The starting design is an antibody Fv that sits across the sheet and C-terminal tail of the ubiquitin-like protein NEDD8. VH covers a hydrophobic patch on the sheet, while the tail runs between the VH and VL loops. Every structure and effect described here comes from computation rather than measurement.

NEDD8: MLIKVKTLTGKEIEIDIEPMDKVERIKERVEEKEGIPPAQQRLIFSGKQMNDDKTASDYKVNGGSVLHLVLALRGGNR

Starting Fv: VH: QVQLQETGGGLVQPGGSMKISCVTSGFNLDYLVLSWVRQSPGKGLEWVAEIEELFGAVTTYYAPSVKGRFTVSRDDSQNMVYLQMNNLRAEDTGIYYCAQTDALLGYMEYWGQGTTVTVSS VL: DIVLTQTPLTLPVSPGQRATISCRASQSLDYAGYSFLNWYQQKPGQPPKLLVHAASTLASGVPARFSGSGSGTDFTLTIHPVEPEDFATYYCQQSSDYPFTFGGGTKLEIK

A model of the two together, with the target as the first chain:
Amino acid sequence: MLIKVKTLTGKEIEIDIEPMDKVERIKERVEEKEGIPPAQQRLIFSGKQMNDDKTASDYKVNGGSVLHLVLALRGGNR
Amino acid sequence: QVQLQETGGGLVQPGGSMKISCVTSGFNLDYLVLSWVRQSPGKGLEWVAEIEELFGAVTTYYAPSVKGRFTVSRDDSQNMVYLQMNNLRAEDTGIYYCAQTDALLGYMEYWGQGTTVTVSS
Amino acid sequence: DIVLTQTPLTLPVSPGQRATISCRASQSLDYAGYSFLNWYQQKPGQPPKLLVHAASTLASGVPARFSGSGSGTDFTLTIHPVEPEDFATYYCQQSSDYPFTFGGGTKLEIK
């Protein structure tokens, strides 16, 4: 199914995913198109930050859904 | 025109509570990371708390010295961030700043003028 | 918690001289290709003002006489030449791990 990932600058990228794809896989597909490492990505859908080990279907992502991408590294050196 | 302004400071007794506010203007309301930082002569600058609000997703972080006593929150409709401070101690005395925090790298680019909280008998 | 140790506590200099301020971290601040060390200037009665982020990136509007350098655990803020308006207190701050922490400050004083 096709979904959109929208950045803070308003850029939209389109990616093809499956309902059972983990969020970490979605971030990998964003990396393939934009070169942004998954560790830097925060994905938000429907007011929730998406966890890497959950699936697209866990967040009720459907075809045509728009995910928000925000970059963050602060506090990540654990 | 990014601007931050703290309000609500004053005198409070030990064990008491106080709520201070940060008025935010010129920020993108779909995306805000904001820290509370306090300053005292004895402890210098101390990061206290952070609120990250991204497209309705809210995450908060607290310094160990305030965790369980302080709560940071945001009112989207009022362009306001709050710090609720409970069970206050003398060591919580200081000037409290709100500061806009860079989401990627965590530096604090814009600062308010500060509001003074005094915890004393 | 990451401890930041600034030296010296007080740095007397004359205008026109070079000032060098050190910040040492209790563990590496390097992560994902960045050094998470930031520098601030504070004058009495004012909030801190960002000078440098990511160890060496000058904030917008900061004069080129300010520079940051270093990586890992050892970082430096350099002011050359020192101008009369630069007499203030300088703080380093790390953002690599929560809680974020500040150094104890270095007071730059007229000699």

Numbering is sequential along each chain, and residues without a VH or VL label belong to NEDD8. VH Tyr31, VH Leu54 and VH Phe55 cover the patch of Leu8, Ile44, His68 and Val70. VH Leu104 lies along Leu71 to Arg74, VH Glu50 and VH Glu52 form salt bridges with Arg74, and CDR-L3 pairs with the backbone of Gly75 to Asn77. Each mutant is made from, and compared with, the best design so far, the incumbent.

The first mutant has threonine in place of VH Leu105, leucine in place of VL Phe36 and phenylalanine in place of VL Tyr98. The old leucine grazes Arg74, the phenylalanine rests on Leu73, and the tyrosine lies against Gly75 and hydrogen-bonds to Arg74. Predicted affinity falls. The packing survives, but the hydrogen bond goes with the hydroxyl, which may explain part of the loss.

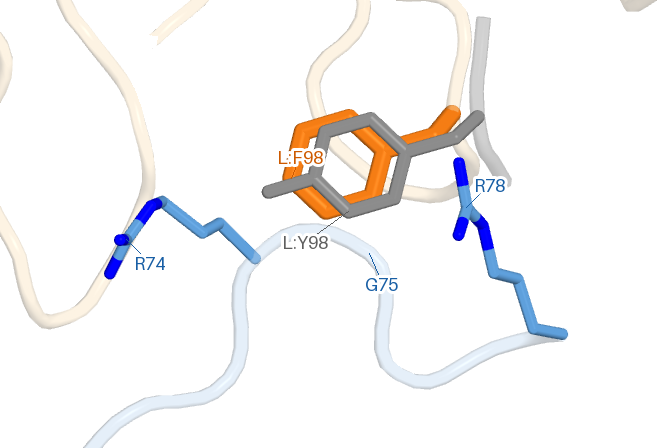
Phenylalanine in place of VL Tyr98 near Arg74, Gly75 and Arg78, with the old side chain gray, the new one orange and NEDD8 residues blue. In every panel, a dashed line is a polar contact in that particular model; the text follows the consensus of the predictions, so the two can differ.

Next come tyrosine in place of VH Leu54, threonine in place of VH Phe55 and leucine in place of VL Ala32. The original leucine touches Ile44 and Val70, the phenylalanine spans Leu8, His68 and Val70, and the alanine meets Leu73. The calculation disfavors the set. VH Tyr54 keeps its predecessor's partners and VL Leu32 shifts to Ala39, but VH Thr55 reaches only His68, probably leaving the patch less well covered.

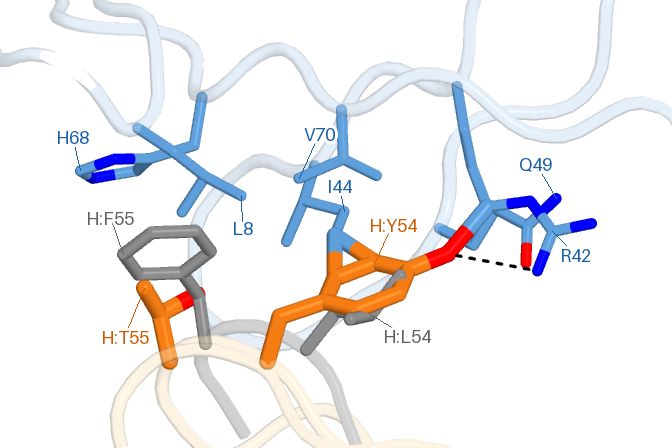
Tyrosine in place of VH Leu54 and threonine in place of VH Phe55, with Leu8, Ile44, His68 and Val70.

In CDR-L3, aspartate goes in place of VL Ser96, which pairs with the tail backbone, and tyrosine in place of VL Phe100, which leans on Arg74. The result is a predicted gain, and this mutant becomes the incumbent. VL Asp96 gives up the backbone bond to Asn77 but forms a salt bridge with Arg78, while VL Tyr100 hydrogen-bonds to Arg74. Both suit an arginine-rich tail, though their contributions cannot be separated.

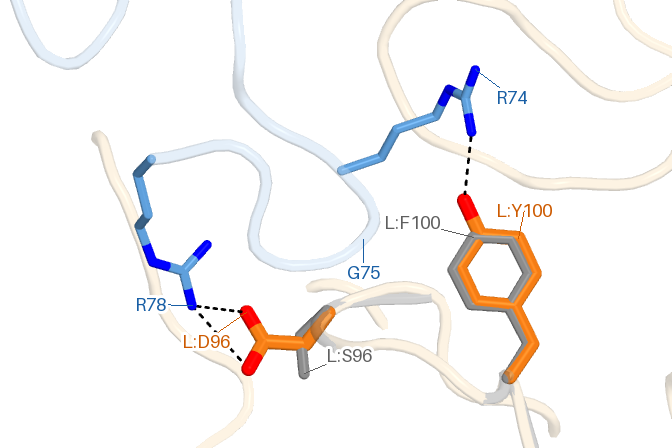
Aspartate in place of VL Ser96 and tyrosine in place of VL Phe100 near Arg74, Gly75 and Arg78, with the old binder laid onto the new pose.

The next mutant puts valine in place of VH Ala57, isoleucine in place of VH Leu104 and glutamine in place of VL Asp97. The alanine touches Lys48, the leucine contacts Leu71, Leu73 and the Arg74 backbone, and the aspartate skims Gly75 and Gly76. The modelled interaction gets stronger, and all three changes are carried forward. VH Val57 adds Gly47 and VH Ile104 adds Leu8, while VL Gln97 stays peripheral, so broader nonpolar packing is a plausible reason.

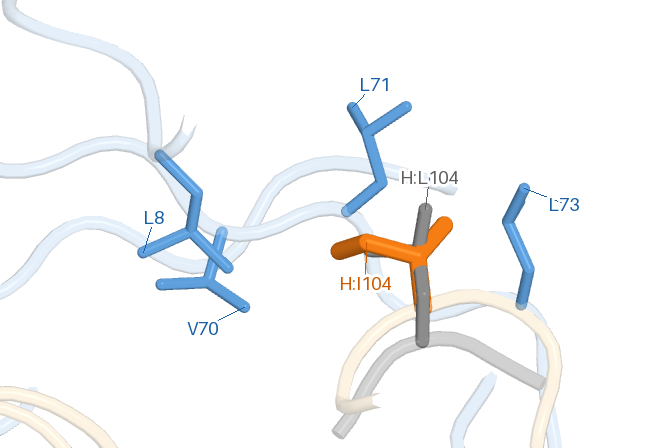
Isoleucine in place of VH Leu104, with Leu8, Val70, Leu71 and Leu73.

Tryptophan in place of VH Ala103, whose backbone bonds to Arg74, is paired with leucine in place of VL Asp96, the partner of Arg78. Predicted affinity falls sharply. The tryptophan reaches Leu8 and Val70, but VH Ile104 loses Leu8 and VH Phe55 loses Ile44, suggesting crowding. VL Leu96 keeps the backbone bonds but cannot supply the salt bridge.

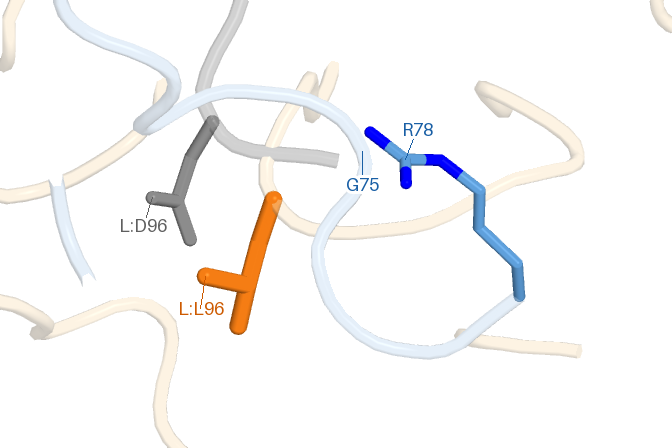
Leucine in place of VL Asp96, beside Gly75 and Arg78.

Threonine in place of VL Asp96 and phenylalanine in place of VL Tyr100 alter the side chains that engage Arg78 and Arg74, respectively. A large predicted loss follows. Backbone pairing persists and the ring still rests on Arg74, but the salt bridge and hydrogen bond vanish, which supports a role for these polar groups as a pair.

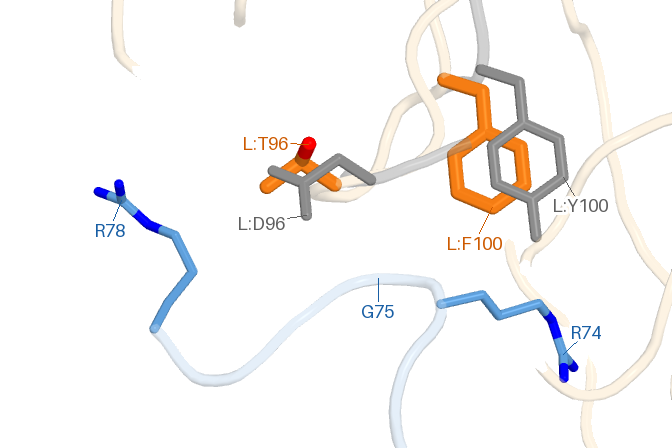
Threonine in place of VL Asp96 and phenylalanine in place of VL Tyr100, with Arg74, Gly75 and Arg78.

CDR-H2 then receives threonine in place of VH Phe55, which covers Leu8, Ile44, His68 and Val70, and glutamine in place of VH Val57, which touches Gly47 and Lys48. The calculation strongly disfavors this mutant. It yields no reliable pose, so a penalty for trading nonpolar side chains for polar ones is only an inference.

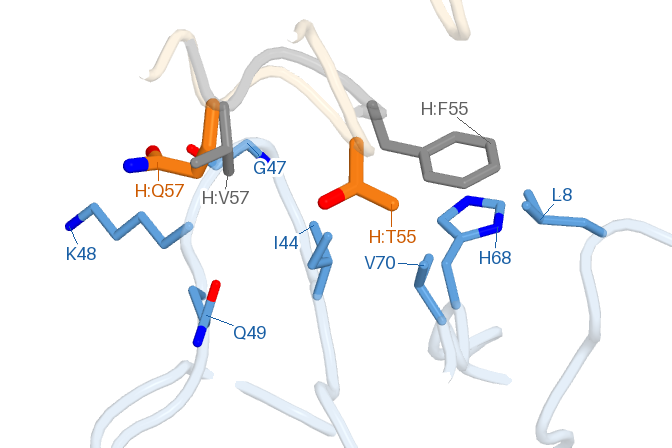
Threonine in place of VH Phe55 and glutamine in place of VH Val57, laid onto the incumbent's pose near Leu8, Ile44, Gly47, Lys48, His68 and Val70.

Another mutant has lysine in place of VH Tyr31, which rests on Leu8, and threonine in place of VH Leu54, which rests on Val70. The modelled interaction gets much weaker. Both new residues keep those partners, so their contacts do not explain the drop, though VH Ile104 slips off Leu8. More polar side chains may simply suit this surface poorly.

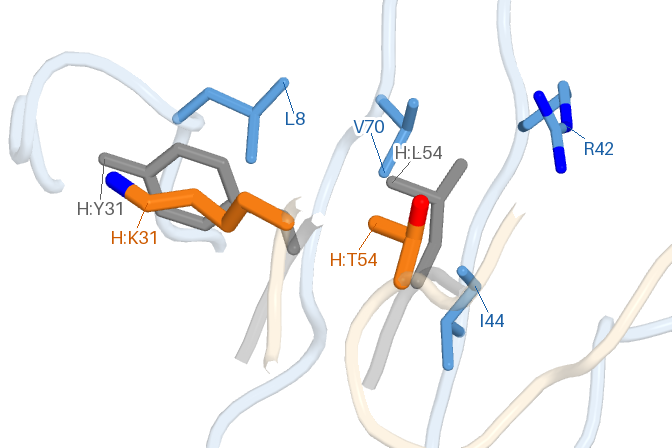
Threonine in place of VH Leu54 and lysine in place of VH Tyr31, with Leu8, Arg42, Ile44 and Val70.

Tyrosine in place of VH Phe55 comes with proline in place of VH Ala103 and glutamate in place of VL Tyr31. The phenylalanine covers the patch, the alanine backbone bonds to Arg74, and the old tyrosine touches Gln40, Leu73 and Arg78. This gives a predicted loss. VH Tyr55 loses Val70, VH Pro103 trades its Arg74 bond for contact with Leu8, and VL Glu31 lies against Arg74. Both VH salt bridges to Arg74 also disappear, pointing to a disturbed arginine site.

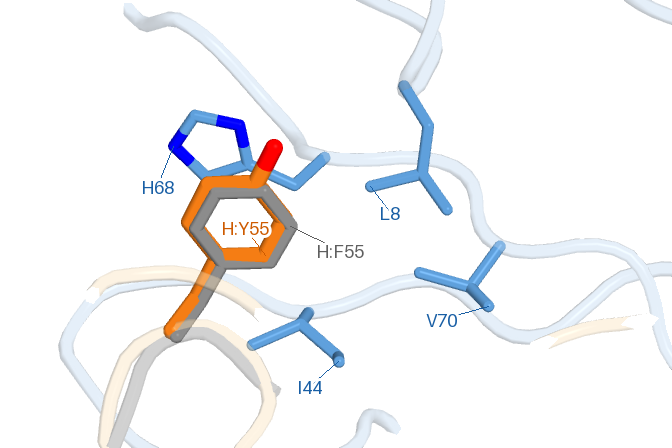
Tyrosine in place of VH Phe55, with Leu8, Ile44, His68 and Val70.

Asparagine in place of VH Phe55, on the patch, is combined with glutamate in place of VH Asp102 and threonine in place of VL Ser95, whose backbones bond to Arg74 and Gly75, respectively. Predicted affinity drops steeply. The Fv cannot be placed with confidence; losing the aromatic ring is a reasonable suspect, but either companion could contribute.

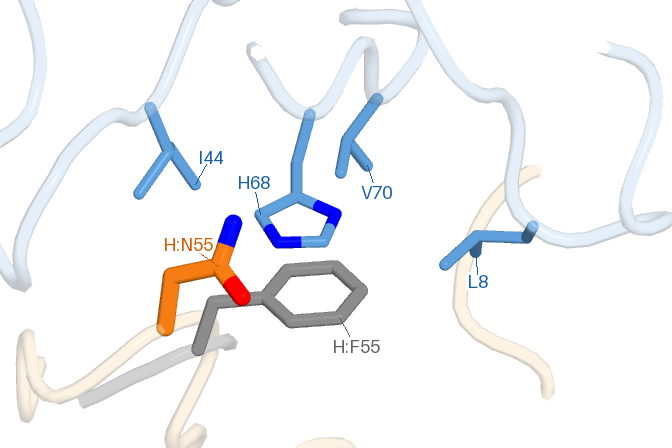
Asparagine in place of VH Phe55, laid onto the incumbent's pose beside Leu8, Ile44, His68 and Val70.

Alanine returns in place of VH Val57, which contacts Gly47 and Lys48, alongside tyrosine in place of VH Ile104, which sits among Leu8, Leu71 and Leu73. The modelled interaction weakens. The alanine loses Gly47, and the tyrosine gains Ala72 and a hydrogen bond to Gln40 but leaves Leu8. VL Tyr98 also loses its bond to Arg74. The new contacts apparently fail to compensate.

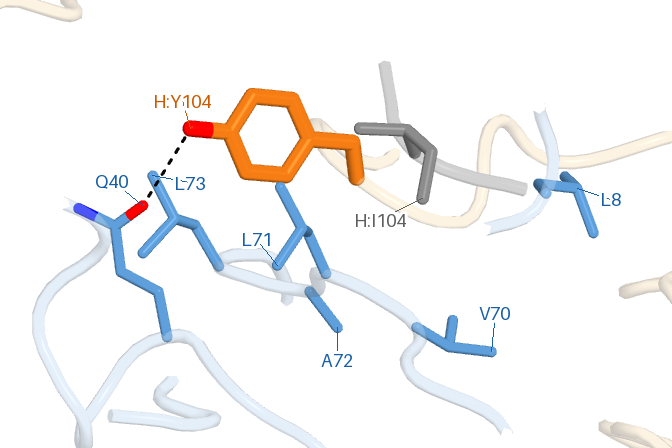
Tyrosine in place of VH Ile104, with Leu8, Gln40 and Val70 to Leu73.

The next changes are asparagine in place of VH Leu54, phenylalanine in place of VH Gly106 and leucine in place of VL Tyr98. The old leucine touches Val70, the glycine brushes Arg74, and the tyrosine bonds to Arg74 and Gly75. The predicted loss is large, and no trustworthy pose emerges. Added bulk near Arg74, a missing hydroxyl and a polar group on the patch are all possible causes.

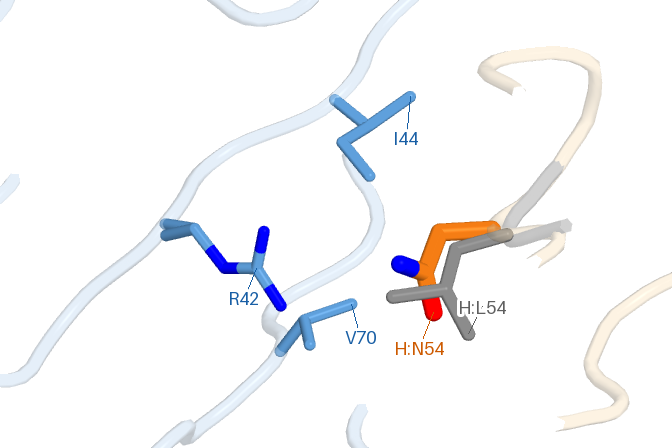
Asparagine in place of VH Leu54, laid onto the incumbent's pose near Arg42, Ile44 and Val70.

Tyrosine in place of VH Glu53, which has no consistent contact with NEDD8, accompanies valine in place of VH Ala103, a backbone partner of Arg74. Predicted affinity rises, making this the incumbent. VH Val103 keeps the bond and adds Leu8, while VH Leu54 regains Ile44. Valine seems to fill space without tryptophan's crowding or proline's loss of the bond. VH Tyr53 finds no steady partner, although an indirect contribution remains possible.

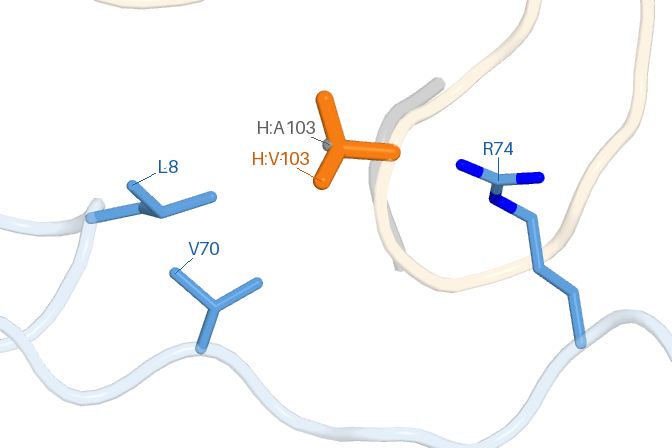
Valine in place of VH Ala103, with Leu8, Val70 and Arg74.

Tyrosine in place of VH Ile104 is now paired with alanine in place of VH Gly106. The isoleucine packs against Leu8, Leu71 and Leu73, and the glycine just reaches Arg74. The pair is heavily disfavored by the calculation. The tyrosine again misses Leu8, the alanine presses on Arg74, and VH Asp102 loses its bond to that arginine. There may be little room here even for a methyl group.

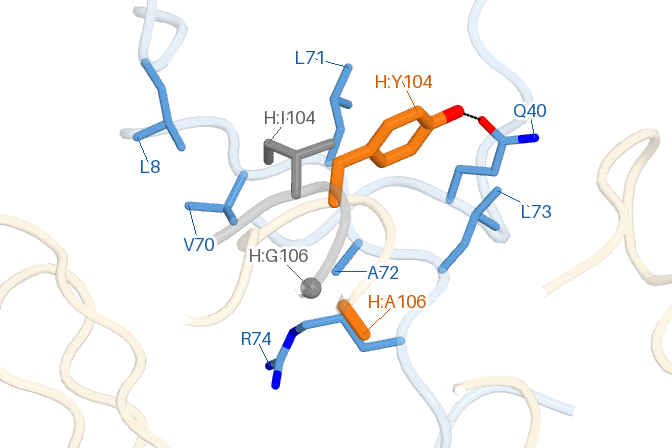
Tyrosine in place of VH Ile104 and alanine in place of VH Gly106, with Leu8, Gln40 and Val70 to Arg74.

Glutamine goes in place of VH Glu50, a salt-bridge partner of Arg74, and leucine in place of VH Phe55, now on Leu8, Ile44 and His68. The modelled interaction becomes far weaker. VH Gln50 offers only a neutral hydrogen bond, VH Leu55 touches only His68, and VH Leu54 and VH Val103 lose their hold on the patch. Charge pairing and packing probably both suffer.

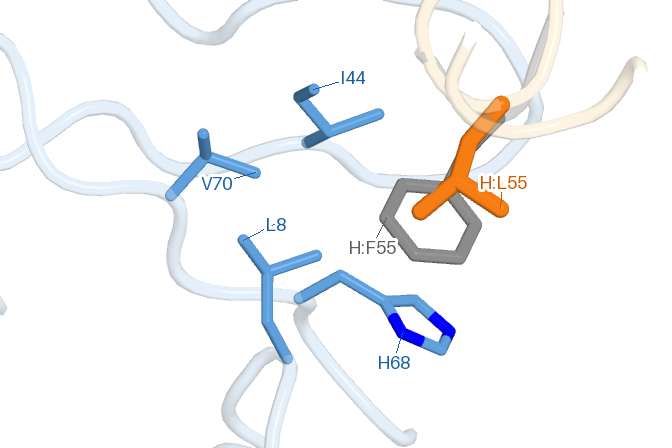
Leucine in place of VH Phe55, with Leu8, Ile44, His68 and Val70.

The best design overall carries VH Tyr53, VH Val57, VH Val103 and VH Ile104 with VL Asp96, VL Gln97 and VL Tyr100. It shows a large predicted gain over the start and a confidently modelled interface.

Final Fv: VH: QVQLQETGGGLVQPGGSMKISCVTSGFNLDYLVLSWVRQSPGKGLEWVAEIEYLFGVVTTYYAPSVKGRFTVSRDDSQNMVYLQMNNLRAEDTGIYYCAQTDVILGYMEYWGQGTTVTVSS VL: DIVLTQTPLTLPVSPGQRATISCRASQSLDYAGYSFLNWYQQKPGQPPKLLVHAASTLASGVPARFSGSGSGTDFTLTIHPVEPEDFATYYCQQSDQYPYTFGGGTKLEIK

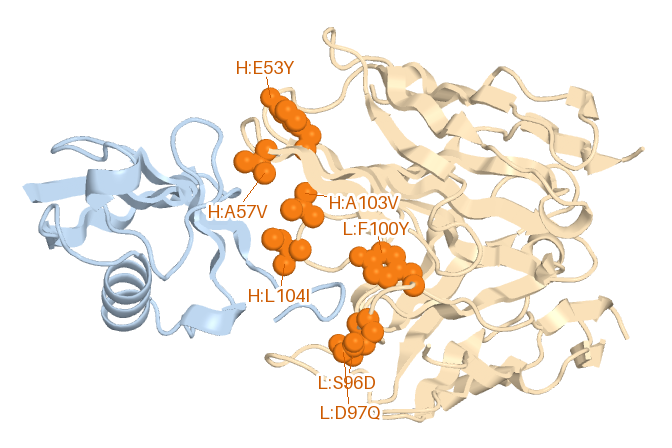
The final complex, with NEDD8 pale blue, the Fv pale orange and side chains that differ from the start as orange spheres.

The predictions favor a binder that meets NEDD8's sheet with nonpolar side chains and its tail with acids and hydroxyls, although every change was tested alongside others. On the sheet, that means phenylalanine at VH 55, leucine at VH 54, tyrosine at VH 31 and compact, branched hydrophobic residues at VH 57, 103 and 104. Along the tail, it means glutamates at VH 50 and 52 and tyrosines at VL 98 and 100 around Arg74, aspartate at VL 96 for Arg78, and CDR-L3 backbone pairing with Gly75 and Gly76. The calculations argue against smaller or more polar residues over the patch, large aromatics at VH 103 or 104, added bulk at VH 106, and removal of the charges and hydroxyls that hold the tail's arginines.